The target is acylphosphatase from a Lentisphaerota bacterium, possibly a single domain of the protein.

Target sequence: MSPKNNVRREVYFSGQVQGVGFRYTVMRLAANREVTGFVRNLPDGRVQMIAEGASGEIDRLLDGIRDAMGGYVQDEETTEASATGEFLTFGVR

Starting nanobody, numbered sequentially along the chain: DVQLQESGGGLVQAGGSLRLSCAASGSVSRFKNMGWWRQAPGKEREFVARIWKSGSITLADSVKGRFTISIDSAENTLALQMNRLKPEDTAVYYCFAVGPGVYWGQGTQVTVSS

Folding the sequences together gives this model.
């Protein structure tokens, strides 16, 4: 059995995503997943998430975010790259 | 307090193998993940490998196919099997563990001669 590829996803959430507990919700959900990275508010009103892990773990994290906070989210933009391994934990910035 | 102690480093010819061990104080079952980073002289630390509590494994691209990571729960140790070593693998190898906090070992030197 080959090791799973570790990927990096950079996800930008638009909508009413700041000031509504969005980052805390993301961190709580990520704590239950095998992912590393961070979530932060951007000056333009978006929320940025960088997540590294197996693609399926990141998919499940995103599903959880949509379930919990989808009513606040107008749009998601995603870029995928190879994981760097630079994050030891998942945190709020 | 969590203590991590690496062992198994040393000098080896290119193409050879080494097995590093990391002994943890207390049960490794408390950690979310464990792994290895390395630091070559004059370079920043570099991710090598991580094993999650589930057994899922992540390897750096530079070591895929050559290195294997595992946990022996009975011995409370993390291992890194390093095969087909290259001079570029020369570094101090640090064990890490993530749980209530982030913990690091003191490091073990691996030197690969050409």
């Amino acid at each position: 059995m080959s090791p799973k590829n570790n990927v990096r996803r950079e996800v930008y959430f638009s909508g009413q995503v700041q000031g509504v507990g969005f980052r805390y919700t993301v961190m709580r959900l990520a704590a239950n997943r095998e992912v590393t990275g961070f979530v932060r508010n951007l000056p333009d009103g978006r929320v940025q998430m960088i997540a590294e892990g197996a693609s399926g773990e990141i998919d499940r994290l995103l599903d959880g975010i949509r379930d919990a906070m989808g009513g606040y989210v107008q749009d998601e933009e995603t870029t995928e790259a190879s994981a760097t391994g630079e994050f030891l934990t998942f945190g709020v910035r | 307090d969590v203590q991590l102690q690496e062992s198994g480093g040393g000098l080896v010819q290119a193409g050879g193998s080494l097995r590093l061990s990391c002994a943890a104080s207390g049960s490794v079952s408390r950690f979310k993940n464990m792994g290895w980073w390395r630091q070559a002289p004059g370079k920043e630390r570099e991710f090598v490998a991580r094993i999650w509590k589930s057994g899922s494994i992540t390897l750096a691209d530079s070591v895929k196919g050559r290195f294997t990571i595992s946990i022996d729960s009975a011995e409370n140790t993390l291992a890194l099997q390093m095969n087909r070593l290259k001079p570029e693998d020369t570094a101090v190898y640090y064990c890490f563990a993530v749980g209530p906090g982030v913990y690091w070992g003191q490091g073990t030197q691996v030197t690969v001669s050409s």

However plausible they look, all structures and binding outcomes here are computed rather than measured.

## Trial 1: R50Y/S54F

Problem: In the binder's CDR2, R50 hydrogen-bonds to the backbone of target F87, while S54 hydrogen-bonds to target E34 through both backbone and side chain. Does R50Y/S54F make this a better binder?

Solution: No, it is predicted to be far worse. The variant finds no reliable binding position. Bulky rings probably disrupt these polar contacts, though the blame cannot be divided between them. The starting design remains the current lead.

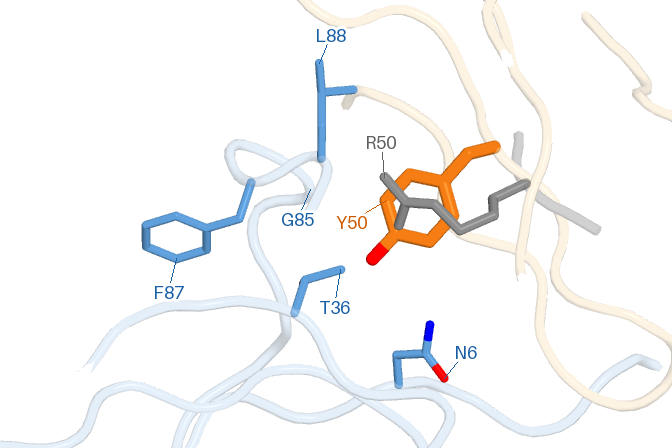
R50Y near target T36, G85 and F87, with the old side chain gray, the new one orange and target residues blue. Each close-up shows one of several predicted models, with close polar atoms joined by dashes; the text counts only contacts that most of the models share.

## Trial 2: R50E

Problem: This trial changes only R50, the partner of target F87's backbone. Weaker or stronger: the binder with R50E?

Solution: Much weaker, by prediction, and again the complex cannot be modelled with confidence. Arginine can donate hydrogen bonds to backbone carbonyls, whereas negatively charged glutamate cannot, which may explain the loss. R50 stays.

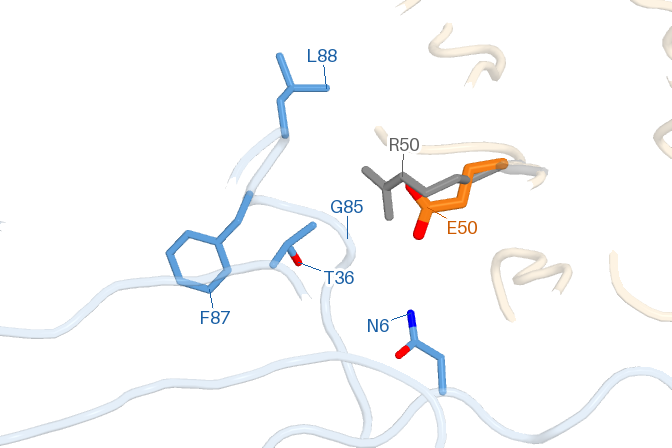
R50E laid onto the earlier design's pose, near target T36, G85 and F87.

## Trial 3: T58L

Problem: The binder's T58, in CDR2, rests against target N6. If you tried T58L, what outcome would you anticipate?

Solution: A large predicted improvement. Leucine keeps the N6 contact and also reaches target A83, so its longer, nonpolar side chain probably covers surface that threonine leaves exposed. This variant becomes the current lead.

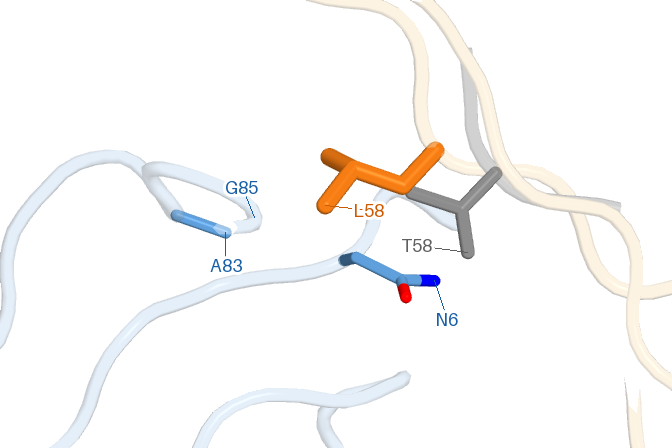
T58L beside target N6, A83 and G85.

## Trial 4: L58M/V98R

Problem: The binder's L58 lies against target N6 and A83, and V98 in CDR3 only brushes target L88 and T89. Would an L58M/V98R variant beat the current lead?

Solution: Probably not; it is predicted to fall short. M58 extends its contacts to target T84 and G85, and R98 leans on target T89, but binder S56 loses a hydrogen bond to target N6. Touching more residues need not mean fitting better. Either mutation could be responsible, and neither is kept.

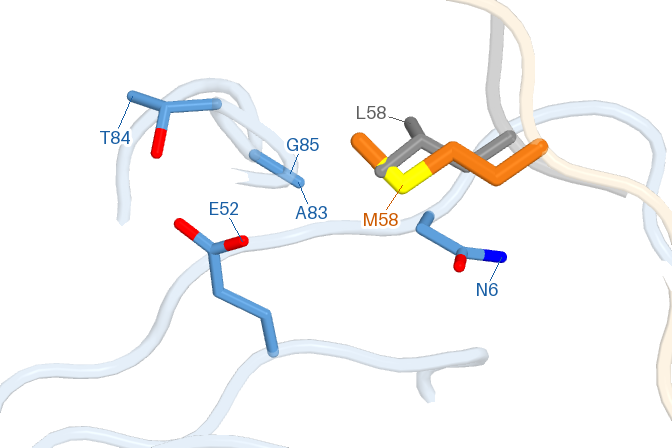
L58M among target N6, A83, T84 and G85.

## Trial 5: K53H/V102L

Problem: The binder's K53 in CDR2 grazes target E34, and V102 in CDR3 grazes target L88 and T89. Does K53H/V102L improve binding?

Solution: No, predicted binding is far worse, and both mutations are dropped. H53 still grazes E34, and L102 now packs against L88, so the contacts do not explain the decline. Losing a positive charge near E34 is one possibility, and crowding by the larger leucine is another.

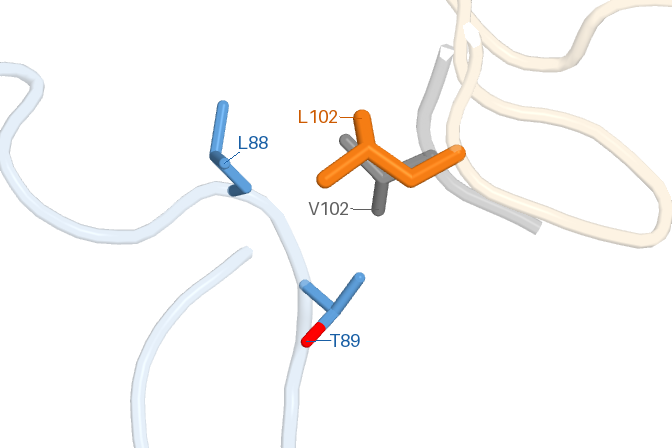
V102L beside target L88 and T89.

## Trial 6: W52Y

Problem: The binder's W52, in CDR2, lies across target E34, V35 and T36. Weaker or stronger: the binder with W52Y?

Solution: Weaker in the prediction. Tyrosine holds on to E34 alone. Its single ring is apparently too small to span the stretch that tryptophan's double ring covers, so W52 stays.

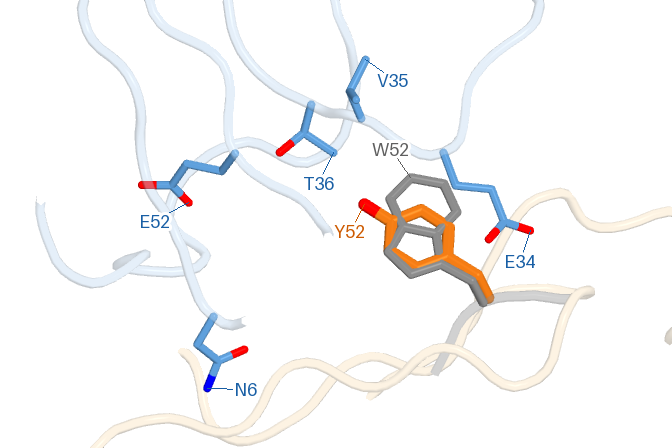
W52Y near target E34, V35 and T36.

## Trial 7: W52R

Problem: Consider again the binder's W52 and its contacts with target E34, V35 and T36. What would you anticipate from W52R?

Solution: A steep predicted decline, with no dependable pose for the complex. Arginine could in principle pair with E34, but alongside the tyrosine result, this suggests that the site needs a broad, rigid surface more than a complementary charge. The current lead stands.

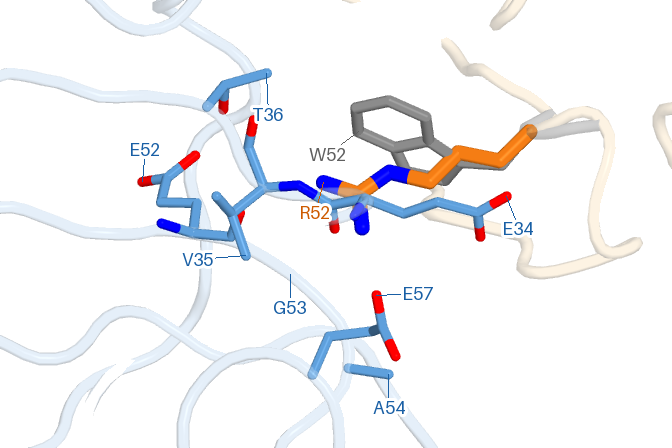
W52R laid onto the earlier design's pose, near target E34, V35, T36 and E52.

## Trial 8: V98T

Problem: The binder's V98 makes only glancing contact with target L88 and T89. If V98T were built, would it outdo the current lead?

Solution: Probably not; the two are predicted to be about even. T98 settles against target T89, and binder K32 gains a hydrogen bond to the backbone of target R33, without a net benefit. Threonine is close to valine in shape, which may be why the swap is tolerated. V98 is retained.

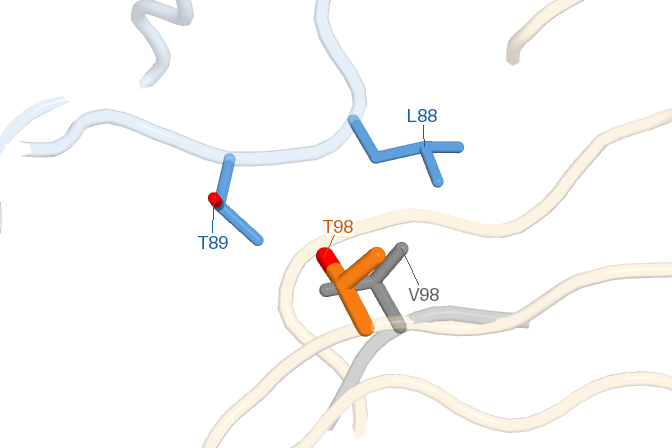
V98T beside target L88 and T89.

## Trial 9: N33I

Problem: In the binder's CDR1, N33 just reaches target L88. Does N33I make for a better binder?

Solution: No, it is computed to be much the same. Isoleucine skims target T36 and L88 without packing firmly on either. A more hydrophobic side chain seems to offer little unless it sits snugly, and the mutation is not carried forward.

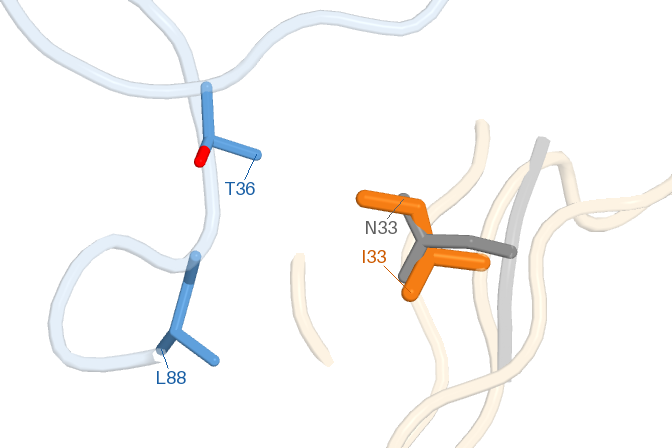
N33I near target T36 and L88.

## Trial 10: F96V

Problem: The binder's F96, at the base of CDR3, packs against target L88. Stronger or weaker with F96V?

Solution: Stronger, as modelled. Valine still touches L88, and now the binder's framework residue W37 does too, while binder R50 adds a hydrogen bond to the backbone of target G85. Removing the bulky ring plausibly lets this target loop nestle closer. F96V joins T58L in the current lead.

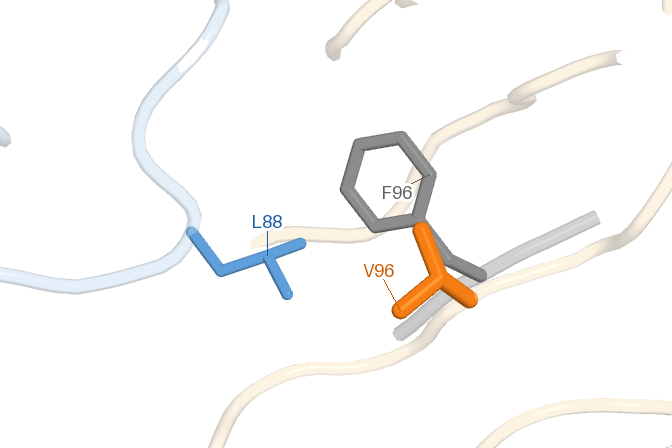
F96V beside target L88.

## Trial 11: K53R

Problem: The binder's K53 has only a faint contact with target E34. What would you expect K53R to do?

Solution: Essentially nothing to predicted binding. Arginine keeps both the positive charge and the faint contact, so the two residues appear interchangeable here. The current lead keeps K53.

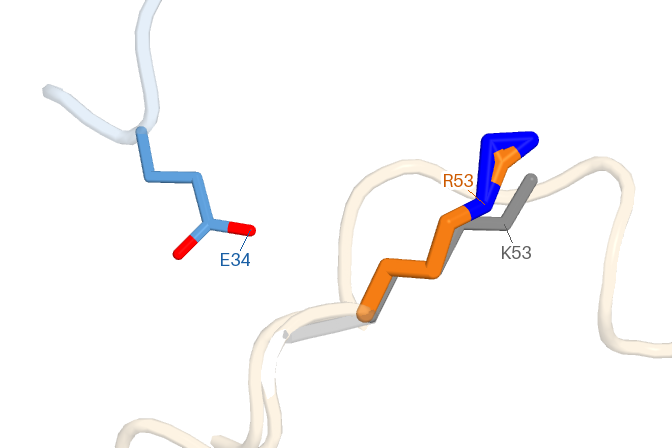
K53R near target E34.

## Trial 12: P100S

Problem: The binder's P100, in CDR3, has no lasting contact with the target. Would a P100S variant surpass the current lead?

Solution: Probably not; their predicted binding is about level. Serine also stays clear of the target, and any flexibility gained by removing proline seems to matter little. P100 remains.

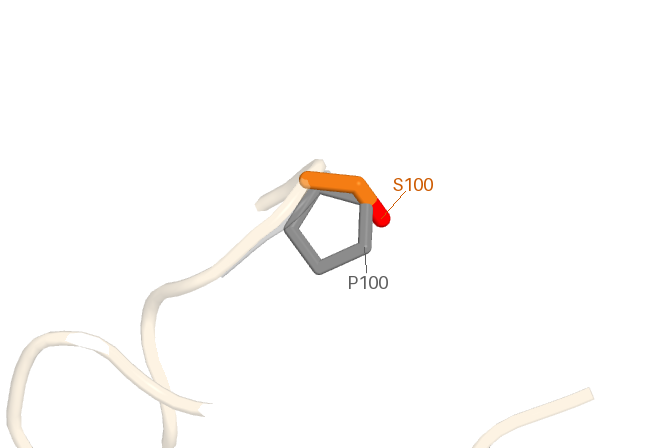
P100S, with no target residue close enough to be drawn.

## Trial 13: R50H/G55D

Problem: The binder's R50 now hydrogen-bonds to the backbone of target G85 and F87, and G55 in CDR2 lightly touches target K4. Does R50H/G55D yield a better binder?

Solution: No, a far worse one by prediction. Neither new residue stays in contact with the target, although binder V98 now packs against target L88. Histidine is probably too short to replace arginine's bonds, and losing glycine may also strain the loop. Both mutations are discarded.

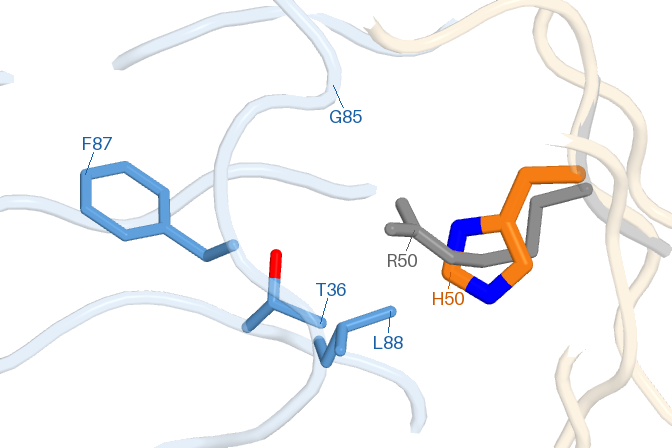
R50H near target T36, G85, F87 and L88.

## Trial 14: R50K/S56D

Problem: Alongside R50's bonds to target G85 and F87, the binder's S56 in CDR2 brushes target K4, N6 and E34. Weaker or stronger: the binder with R50K/S56D?

Solution: It is predicted to be weaker. K50 loses the backbone bonds and merely grazes target T36 and F87, suggesting that charge alone cannot replace arginine's forked tip. D56 packs against target K4 but brings its negative charge close to target E34. Either effect could hurt, and the current lead is unchanged.

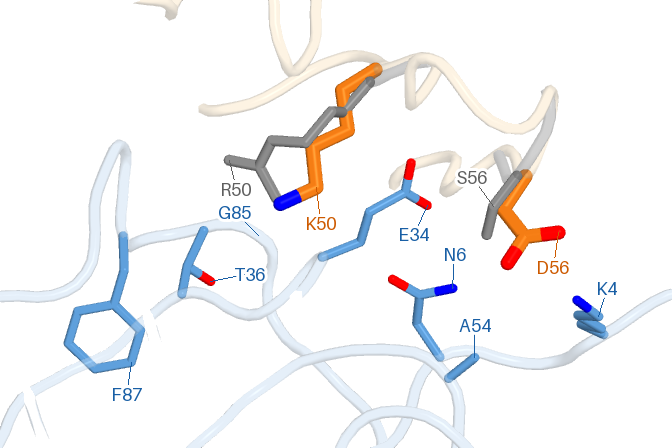
R50K/S56D among target K4, N6, E34, T36, G85 and F87.

## Trial 15: S29L/N33H

Problem: In the binder's CDR1, S29 makes no consistent target contact, and N33 scarcely touches target L88. What outcome would you anticipate for S29L/N33H?

Solution: A predicted improvement. H33 packs against L88 and hydrogen-bonds to its backbone, while L29 stays off the target. Elsewhere, binder R50 packs against target G85, binder W52 hydrogen-bonds to target N6, and binder V98 closes on L88. Histidine's mix of packing and bonding, which isoleucine could not supply, is a plausible cause, but it is not tested alone. Both mutations enter the current lead.

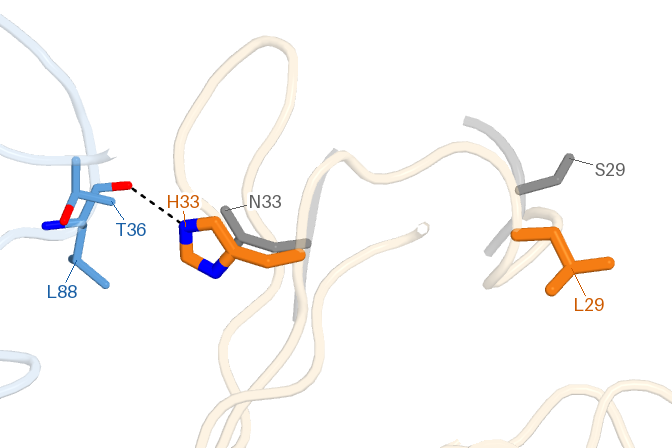
S29L/N33H, shown with target T36 and L88.

## Trial 16: L58T

Problem: The binder's L58 packs against target N6 and A83. Would L58T, restoring the original residue, beat the current lead?

Solution: Probably not; it is predicted to fall far short. Threonine touches N6 and even hydrogen-bonds to it, but loses A83. Leucine's nonpolar reach appears to be worth more than that bond, so L58 stays.

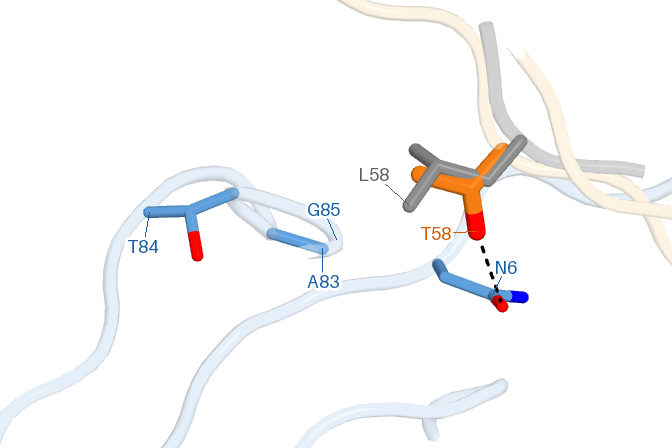
L58T near target N6, A83, T84 and G85.

## The resulting design

The best design overall comes from trial 15 and carries S29L/N33H/T58L/F96V. Its interface is modelled with confidence, and it is predicted to bind far better than the starting nanobody.

Final sequence: DVQLQESGGGLVQAGGSLRLSCAASGSVLRFKHMGWWRQAPGKEREFVARIWKSGSILLADSVKGRFTISIDSAENTLALQMNRLKPEDTAVYYCVAVGPGVYWGQGTQVTVSS

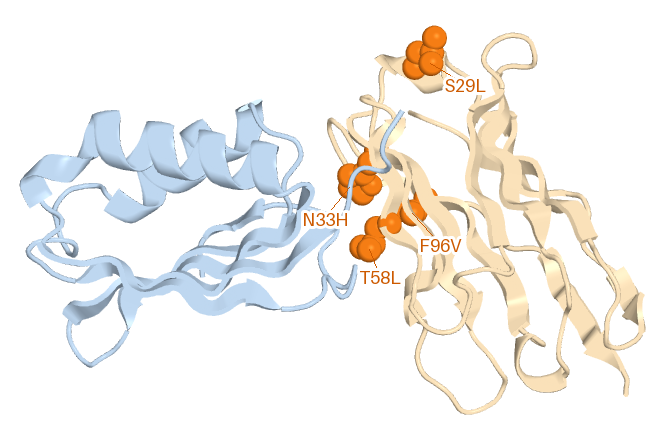
The whole final complex, with the target pale blue, the binder pale orange and side chains that differ from the start as orange spheres.

## What this target wants

The predictions favor a binder that grips the target loop from G85 to L88. Arginine at binder position 50 bonds to the loop's backbone, while binder H33, W37, V96, V98 and W104 gather around target L88. Compact valine suits position 96 better than phenylalanine, and histidine at 33, tested only with S29L, supplies both packing and a hydrogen bond.

Nearby, the predictions favor broad tryptophan at binder position 52, across target E34 to T36, and leucine at 58, reaching target N6 and A83. The binder's small, polar S54 and S56 bond to target E34 and N6 respectively, and its K32 bonds to the backbone of target A31 and R33.

They argue against replacing binder R50 or W52 and against threonine at 58. An acidic side chain near target E34 is also suspect, though seen only in a paired mutation. The binder swaps K53R, V98T and P100S are tolerated but bring no predicted gain.